The target is the plasmid mobilization relaxosome protein MobC.

Target sequence: MREKRDEIIILRTTKAEKNRIYEKMLGMGIRSLSAYIRKMALDGYCLHLDLKELQRMAYLLQMCSNNLNQYAKAANENGRVYAADMEDLRHRLDELIEIGRQILSRLAEL

Starting minibinder sequence: GKEKRDKEIKKLFKTMFDIFEEMEELEEEVFEVVEKESSSSDDDDDDDGSSKTSKLLTKLQKLINKAASLVKYLSKVVKKILS

Modelled complex:
Amino acid sequence: MREKRDEIIILRTTKAEKNRIYEKMLGMGIRSLSAYIRKMALDGYCLHLDLKELQRMAYLLQMCSNNLNQYAKAANENGRVYAADMEDLRHRLDELIEIGRQILSRLAEL
Amino acid sequence: GKEKRDKEIKKLFKTMFDIFEEMEELEEEVFEVVEKESSSSDDDDDDDGSSKTSKLLTKLQKLINKAASLVKYLSKVVKKILS
């Protein structure tokens, strides 16, 4: 019927890490360490996200936005956008969209 | 509290999925318009092509800026969780 909690997980921490875990647990009003750890491990988002990859994505998006602004100004002023610039933009956009979908798909599996 | 944070995170991911789908659709629209402009050599008696390209590029830029802002916000949320 109901599964019993018969399995054991052992976690080693530094003293500072342990103190911070207790602080966060108590700040949420949770008084059981095992309940807190299970909740964060099972219900947490972004557990597999590399913060470095998110920061890189934000940087690449900002660079592409800056280039788009310049292309939009040129199109507005001169009525033309150069083919080489558009091919560069397409390559960058395709790459960004693929990377973003890979990251979001990993999160959806969690 | 915690329930509100979990709801906010789910909203962020759904919004990001929607934005990336919209980016791909808009990218296709931009390049369709640009391709038509380059193939219609001398019969562009009206300035719709040039104005349409500029409007679509601006719309795409705004969408990319929105994505960048959301990614930066998500990075801050993840950083707080990991700290």
């Amino acid at each position: 019927m109901r599964e019993k909690r018969d399995e054991i997980i052992i976690l080693r921490t530094t003293k500072a890490e342990k103190n911070r875990i207790y602080e966060k647990m108590l700040g949420m009003g949770i008084r059981s360490l095992s309940a807190y750890i299970r909740k964060m491990a099972l219900d947490g988002y972004c557990l597999h996200l590399d913060l470095k990859e998110l920061q890189r994505m934000a940087y690449l998006l900002q660079m592409c936005s800056n280039n788009l602004n310049q292309y939009a100004k040129a199109a507005n002023e001169n009525g033309r956008v150069y083919a080489a610039d558009m091919e560069d933009l397409r390559h960058r956009l395709d790459e960004l969209i693929e990377i973003g979908r890979q990251i979001l798909s990993r999160l959806a599996e969690l | 509290g915690k329930e509100k944070r979990d709801k906010e995170i789910k909203k962020l991911f759904k919004t990001m999925f929607d934005i990336f789908e919209e980016m791909e659709e808009l990218e296709e629209e931009v390049f369709e318009v640009v391709e038509k402009e380059s193939s219609s050599s001398d019969d562009d008696d009206d300035d719709d092509g040039s104005s349409k390209t500029s409007k679509l590029l601006t719309k795409l830029q705004k969408l990319i800026n929105k994505a960048a802002s959301l990614v930066k916000y998500l990075s801050k949320v993840v950083k707080k969780i990991l700290s």

All structures and outcomes described here were predicted by computation and judged at the binding interface, not measured.

## Trial 1: position 20

F20->Y, in the binder's first helix, was predicted to be strongly deleterious. The phenylalanine had rested against target I97, G100 and L104, where the glycine leaves room for a ring. The tyrosine variant could not be placed reliably, perhaps because this nonpolar patch offered the added hydroxyl neither space nor a partner.

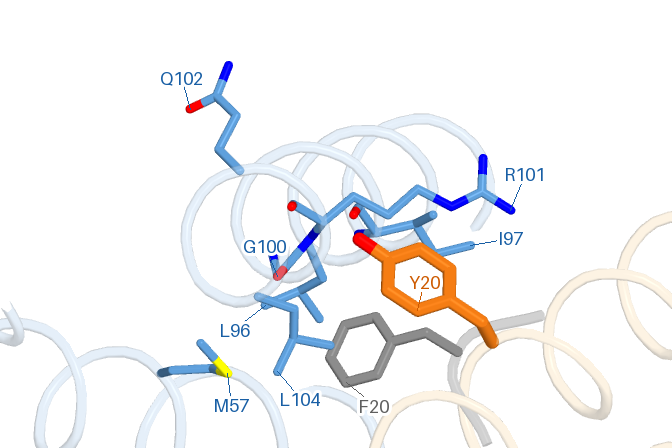
F20->Y laid onto the earlier pose near target I97, G100 and L104, with the old side chain gray, the new one orange and target residues blue. Each close-up shows one of several predicted models, with close polar atoms joined by dashes; the discussion ignores those that don't recur across predictions.

## Trial 2: positions 61 and 75

Predicted binding was stronger with Q61->A and S75->A in the second helix, and this design became the running best. Binder A61 kept the glutamine's contacts with target S65 and L68, lost N69, and made a backbone hydrogen bond to S65, while binder N65 lost its bond to that serine. Binder A75 settled against target L54, which the serine had only grazed. Alanine suits helices and close packing, so either substitution could have helped.

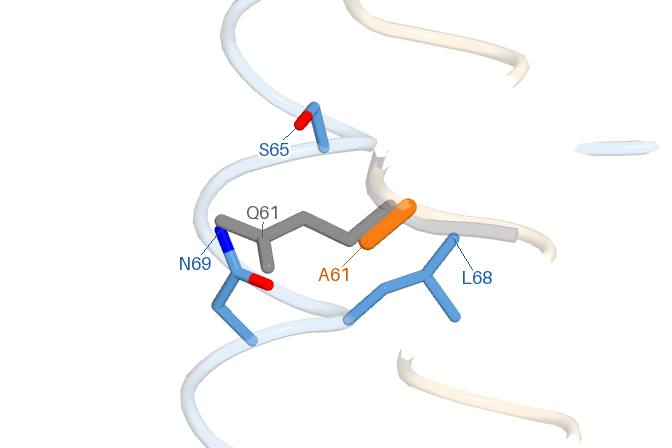
Q61->A beside target S65, L68 and N69.

## Trial 3: positions 6 and 50

Together, D6->Y and S50->T were predicted to be neutral, leaving the running best unchanged. Early in the first helix, tyrosine reached target Y45 and L47, where aspartate had made no lasting contact. In the second helix, threonine traded the serine's contact with target G79 for N76. The added contacts brought no net gain.

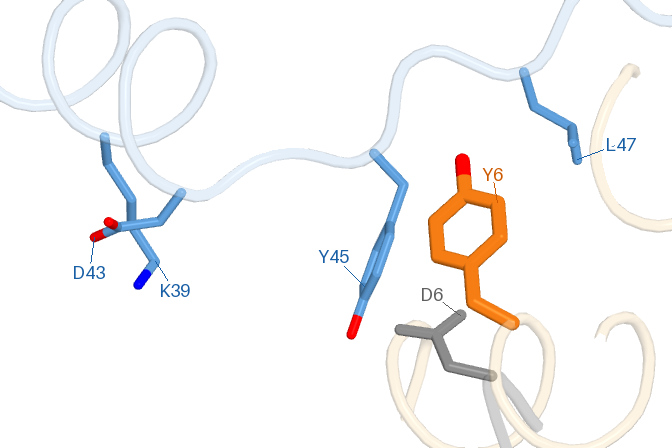
D6->Y near target Y45 and L47.

## Trial 4: position 24

E24->L in the first helix made predicted binding much weaker. The glutamate had formed a salt bridge with target R101, and the leucine variant had no dependable bound arrangement. Leucine cannot pair with a charge, which suggested that the arginine needed an acidic partner.

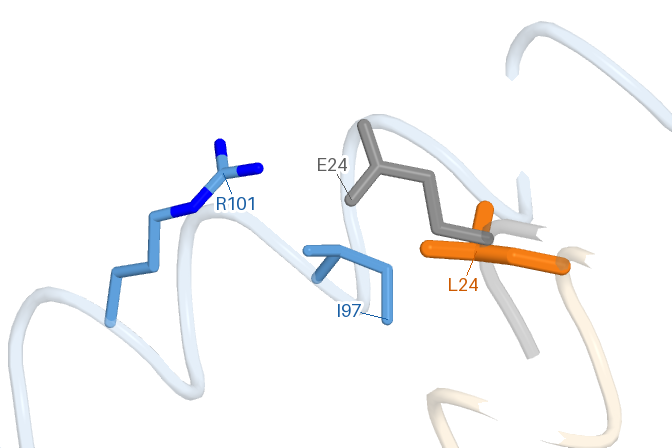
E24->L with target I97 and R101.

## Trial 5: positions 60 and 71

The second-helix pair L60->E and V71->I was predicted to be deleterious. Glutamate still touched target L68, as leucine had. Isoleucine kept the valine's contacts with target L54, M57 and A58 but lost L61. Putting a charge against a leucine was a plausible cost, although the bulkier isoleucine may also have fitted less well.

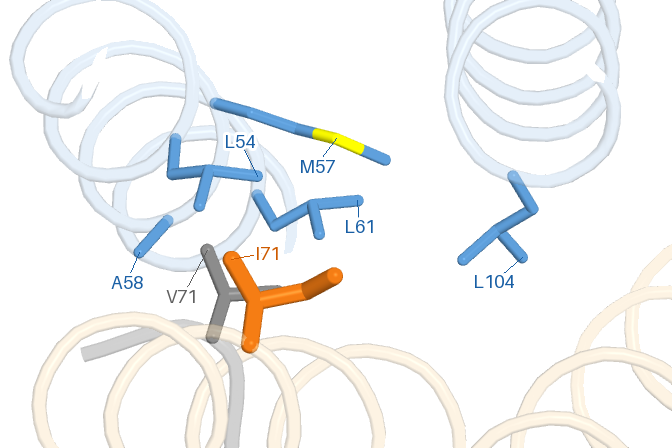
V71->I among target L54, M57, A58 and L61.

## Trial 6: position 50

On its own, S50->V was predicted to be beneficial and was carried forward. Valine retained the serine's contact with target G79 and added target A75, probably because its two methyl groups suited that small nonpolar surface. Further along the second helix, binder L57 gained target M86, and binder L82 gained target H48 and L51.

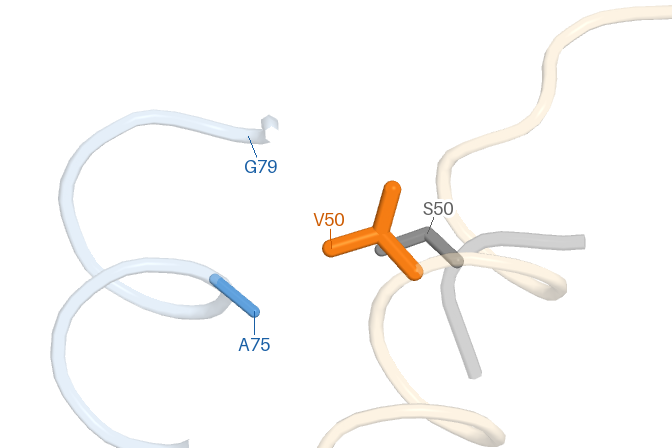
S50->V next to target A75 and G79.

## Trial 7: position 20

Predicted binding was far weaker after F20->D. The ring that had covered target I97, G100 and L104 gave way to a short, charged side chain, and no trustworthy pose emerged. Taken with the tyrosine result, this suggested a site that needed a large, wholly nonpolar group.

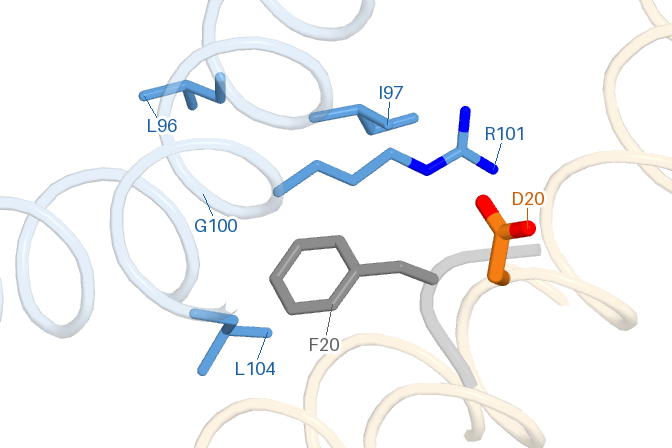
F20->D laid onto the earlier pose near target I97, G100 and L104.

## Trial 8: positions 23, 75 and 82

Combining M23->H in the first helix with A75->L and L82->K in the second was predicted to be deleterious. Histidine lost the methionine's packing against target I97, whereas binder L75 pressed on target L54 and Q55, which alanine only skimmed in the running best. Binder L82 had covered target L47, H48 and L51, but lysine kept only L51. The binder also shifted. Replacing hydrophobic side chains with polar ones was a likely cost, though no substitution was isolated.

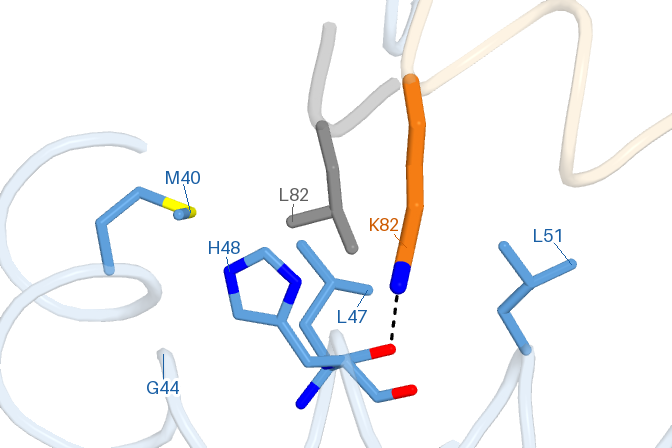
L82->K beside target L47, H48 and L51.

## Trial 9: positions 21 and 24

E21->D with E24->Y, both in the first helix, was predicted to be neutral and was not kept. Tyrosine gave up the salt bridge to target R101 and only brushed I97. Meanwhile, binder D21 formed its own bridge to that arginine, which E21 had hardly touched. This handover may explain why losing binder E24 was tolerated here, unlike in trial 4.

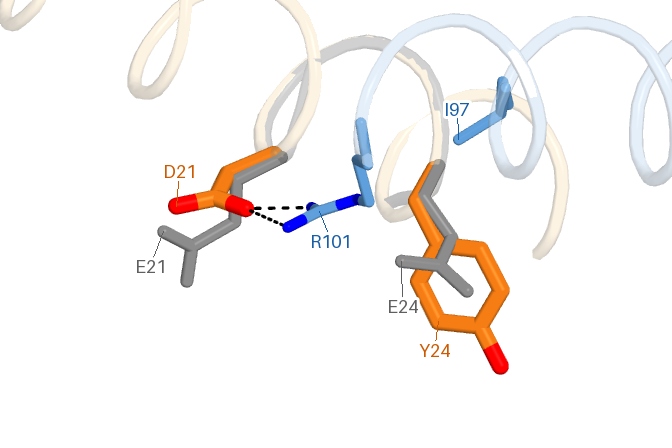
E24->Y and E21->D with target I97 and R101.

## Trial 10: positions 60 and 64

In the middle of the second helix, L60->N and I64->A were predicted to be strongly deleterious. Asparagine stayed against target L68, offering a polar amide in place of hydrocarbon. Alanine kept target S65 but lost the isoleucine's contacts with L61 and L93. Together they probably hollowed out the hydrophobic centre of the interface.

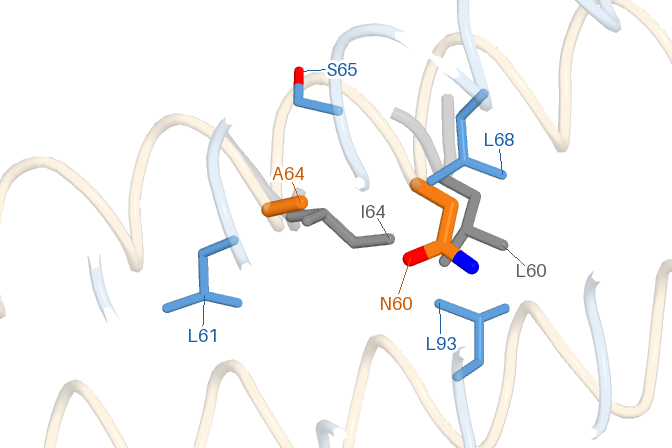
I64->A and L60->N among target L61, S65, L68 and L93.

## Trial 11: positions 31 and 60

F31->V and L60->F, one in each helix, gave much weaker predicted binding. Binder F31 had lain against target M86 and R90, and binder L60 against target L68. The variant's placement was too uncertain to show whether a gap at one site or crowding at the other was responsible.

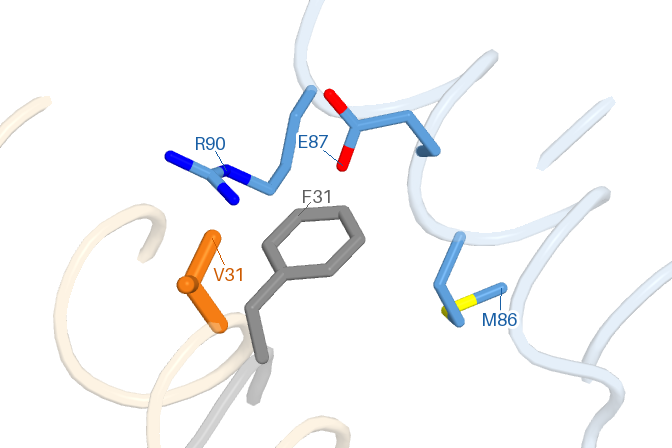
F31->V near target M86, E87 and R90.

## Trial 12: position 31

The single substitution F31->Y was predicted to be highly deleterious. Tyrosine kept target R90 and made a hydrogen bond to D94, but left M86. Along the same helix, binder M16 lost target L104 and binder F20 lost target I97. Accommodating the hydroxyl may have disturbed more hydrophobic packing than the new bond was worth.

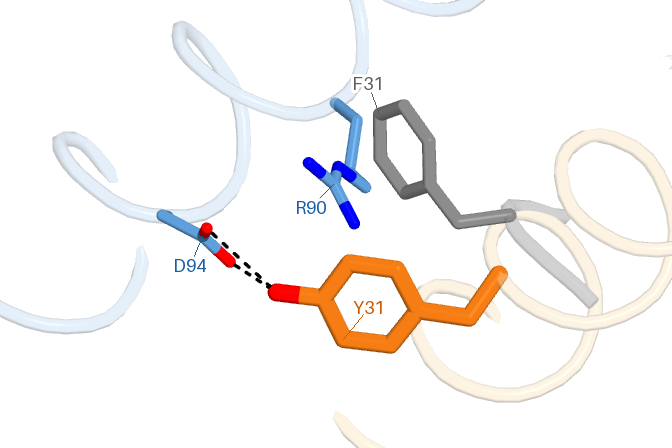
F31->Y by target R90 and D94, with the old binder laid onto the new pose.

## Trial 13: positions 60 and 82

With L60->K and L82->G in the second helix, predicted binding was far weaker. The first leucine had contacted target L68, and the second target L47, H48 and L51. No reliable complex was obtained. A charge facing a nonpolar surface, the loss of a side chain and glycine's tendency to fray helices could all have contributed.

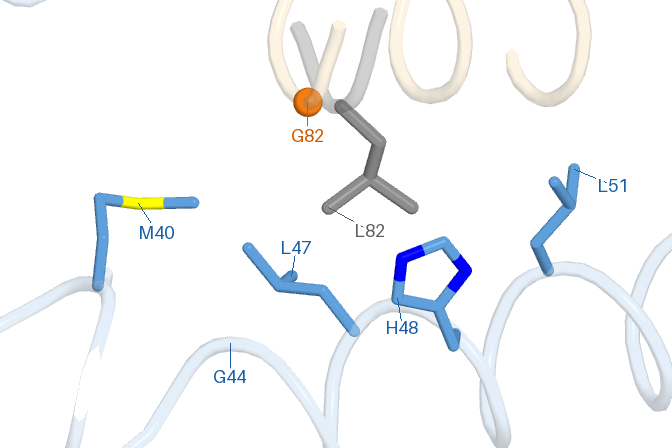
L82->G laid onto the earlier pose near target L47, H48 and L51.

## Trial 14: positions 13, 21 and 57

F13->V, E21->D and L57->M were jointly predicted to be beneficial, and all entered the running best. In the first helix, valine kept target L104 but lost the ring's contacts with L107 and A108. Aspartate again bridged to target R101, this time with binder E24 still present, and binder F17 and F20 also met that arginine.

In the second helix, methionine preserved the leucine's contacts with target Y71, A72 and M86 and added L68. Its flexible reach and the closer fit around the arginine were both plausible sources of the gain.

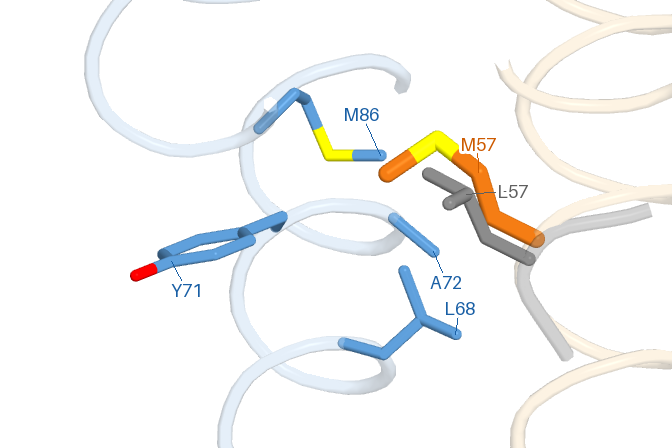
L57->M among target L68, Y71, A72 and M86.

## Trial 15: positions 57, 68 and 79

The second-helix substitutions M57->Y, A68->Y and K79->V were predicted to be strongly deleterious. Binder Y57 kept all the methionine's partners, binder Y68 added target A58 to L61 and Q62, and binder V79 stayed on target L51. These contacts did not explain the result. The bulky rings may have disturbed the fit elsewhere, since binder F17 and F20 lost target R101.

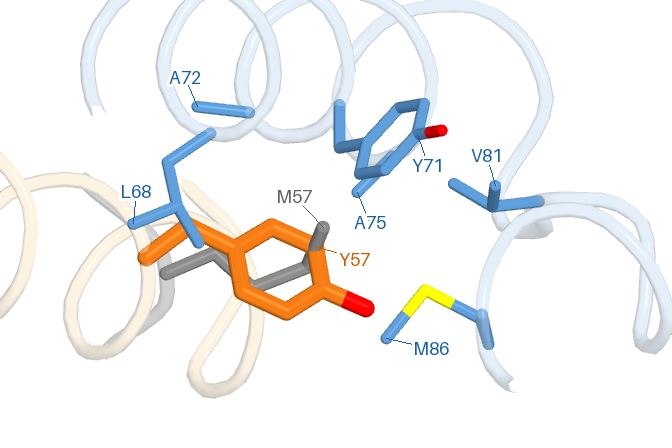
M57->Y among target L68, Y71, A72 and M86.

## Trial 16: positions 4 and 6

Predicted binding became stronger with K4->E and D6->K, opposite charge reversals early in the first helix, and both were kept. Position 4 made no persistent target contact before or after. Unlike the aspartate, binder K6 lay against the target's last residue, L110. Binder I9 joined it, and binder K10 hydrogen-bonded to that leucine's backbone. Positive charge may have suited the target's C-terminal end, though an indirect contribution from binder E4 remained possible.

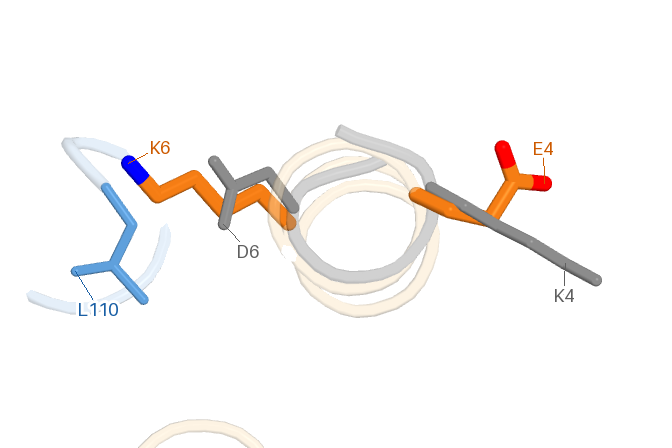
D6->K and K4->E with target L110.

## Trial 17: positions 16, 23 and 54

M16->W, M23->Y and S54->I made predicted binding much weaker. In the first helix, tryptophan spread beyond target L104 to M57, I97 and G100, while binder F20 lost target G100 and L104, suggesting that the rings competed for space. Tyrosine kept target I97 but exchanged L93 packing for a hydrogen bond to D94. In the second helix, isoleucine touched target A75 and N76 but lacked the serine's hydrogen bond to the backbone of target A72. Any of these trades could have been costly.

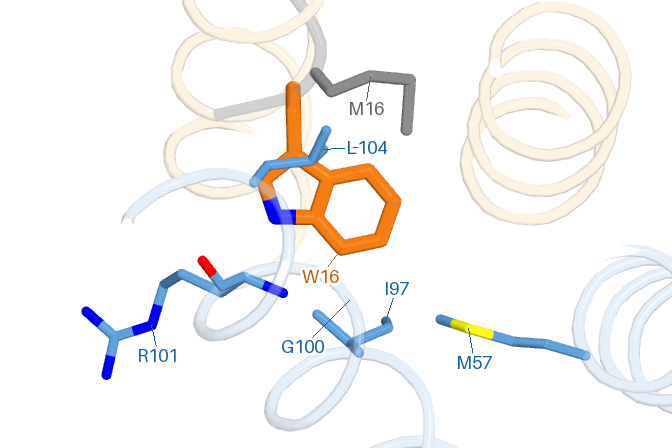
M16->W near target M57, I97, G100 and L104.

## The final design

The best design overall came from trial 16, with far stronger predicted binding than the start and a confidently modelled interface. It carried K4->E, D6->K, F13->V, E21->D, S50->V, L57->M, Q61->A and S75->A.

Final sequence: GKEERKKEIKKLVKTMFDIFDEMEELEEEVFEVVEKESSSSDDDDDDDGVSKTSKLMTKLAKLINKAASLVKYLAKVVKKILS

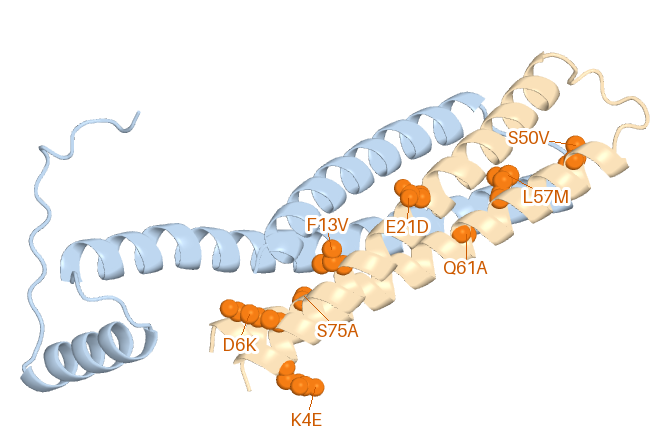
The final complex, with the target pale blue, the binder pale orange and side chains that differ from the start as orange spheres.

## What MobC wants from a binder

On the binder's first helix, the predictions favored phenylalanine at 20, over target I97, G100 and L104, and at 31, against target M86 and R90. Even an added hydroxyl was strongly disfavored at either site. They also favored an acidic partner for target R101, supplied by binder D21 and E24.

On the second helix, they favored a small hydrophobic residue at 50, facing target A75 and G79. Evidence from combined substitutions was less direct, but supported methionine at 57, leucine at 60 and 82, isoleucine at 64 and alanine at 61 and 75, plus lysine at first-helix position 6, beside target L110.

The predictions argued against polar or charged replacements along this hydrophobic face, and against combinations that added large rings at binder positions 16, 23, 57, 60 or 68. Extra contacts alone were not enough: the favored designs added them while keeping binder F20 and F31 in place and target R101 paired.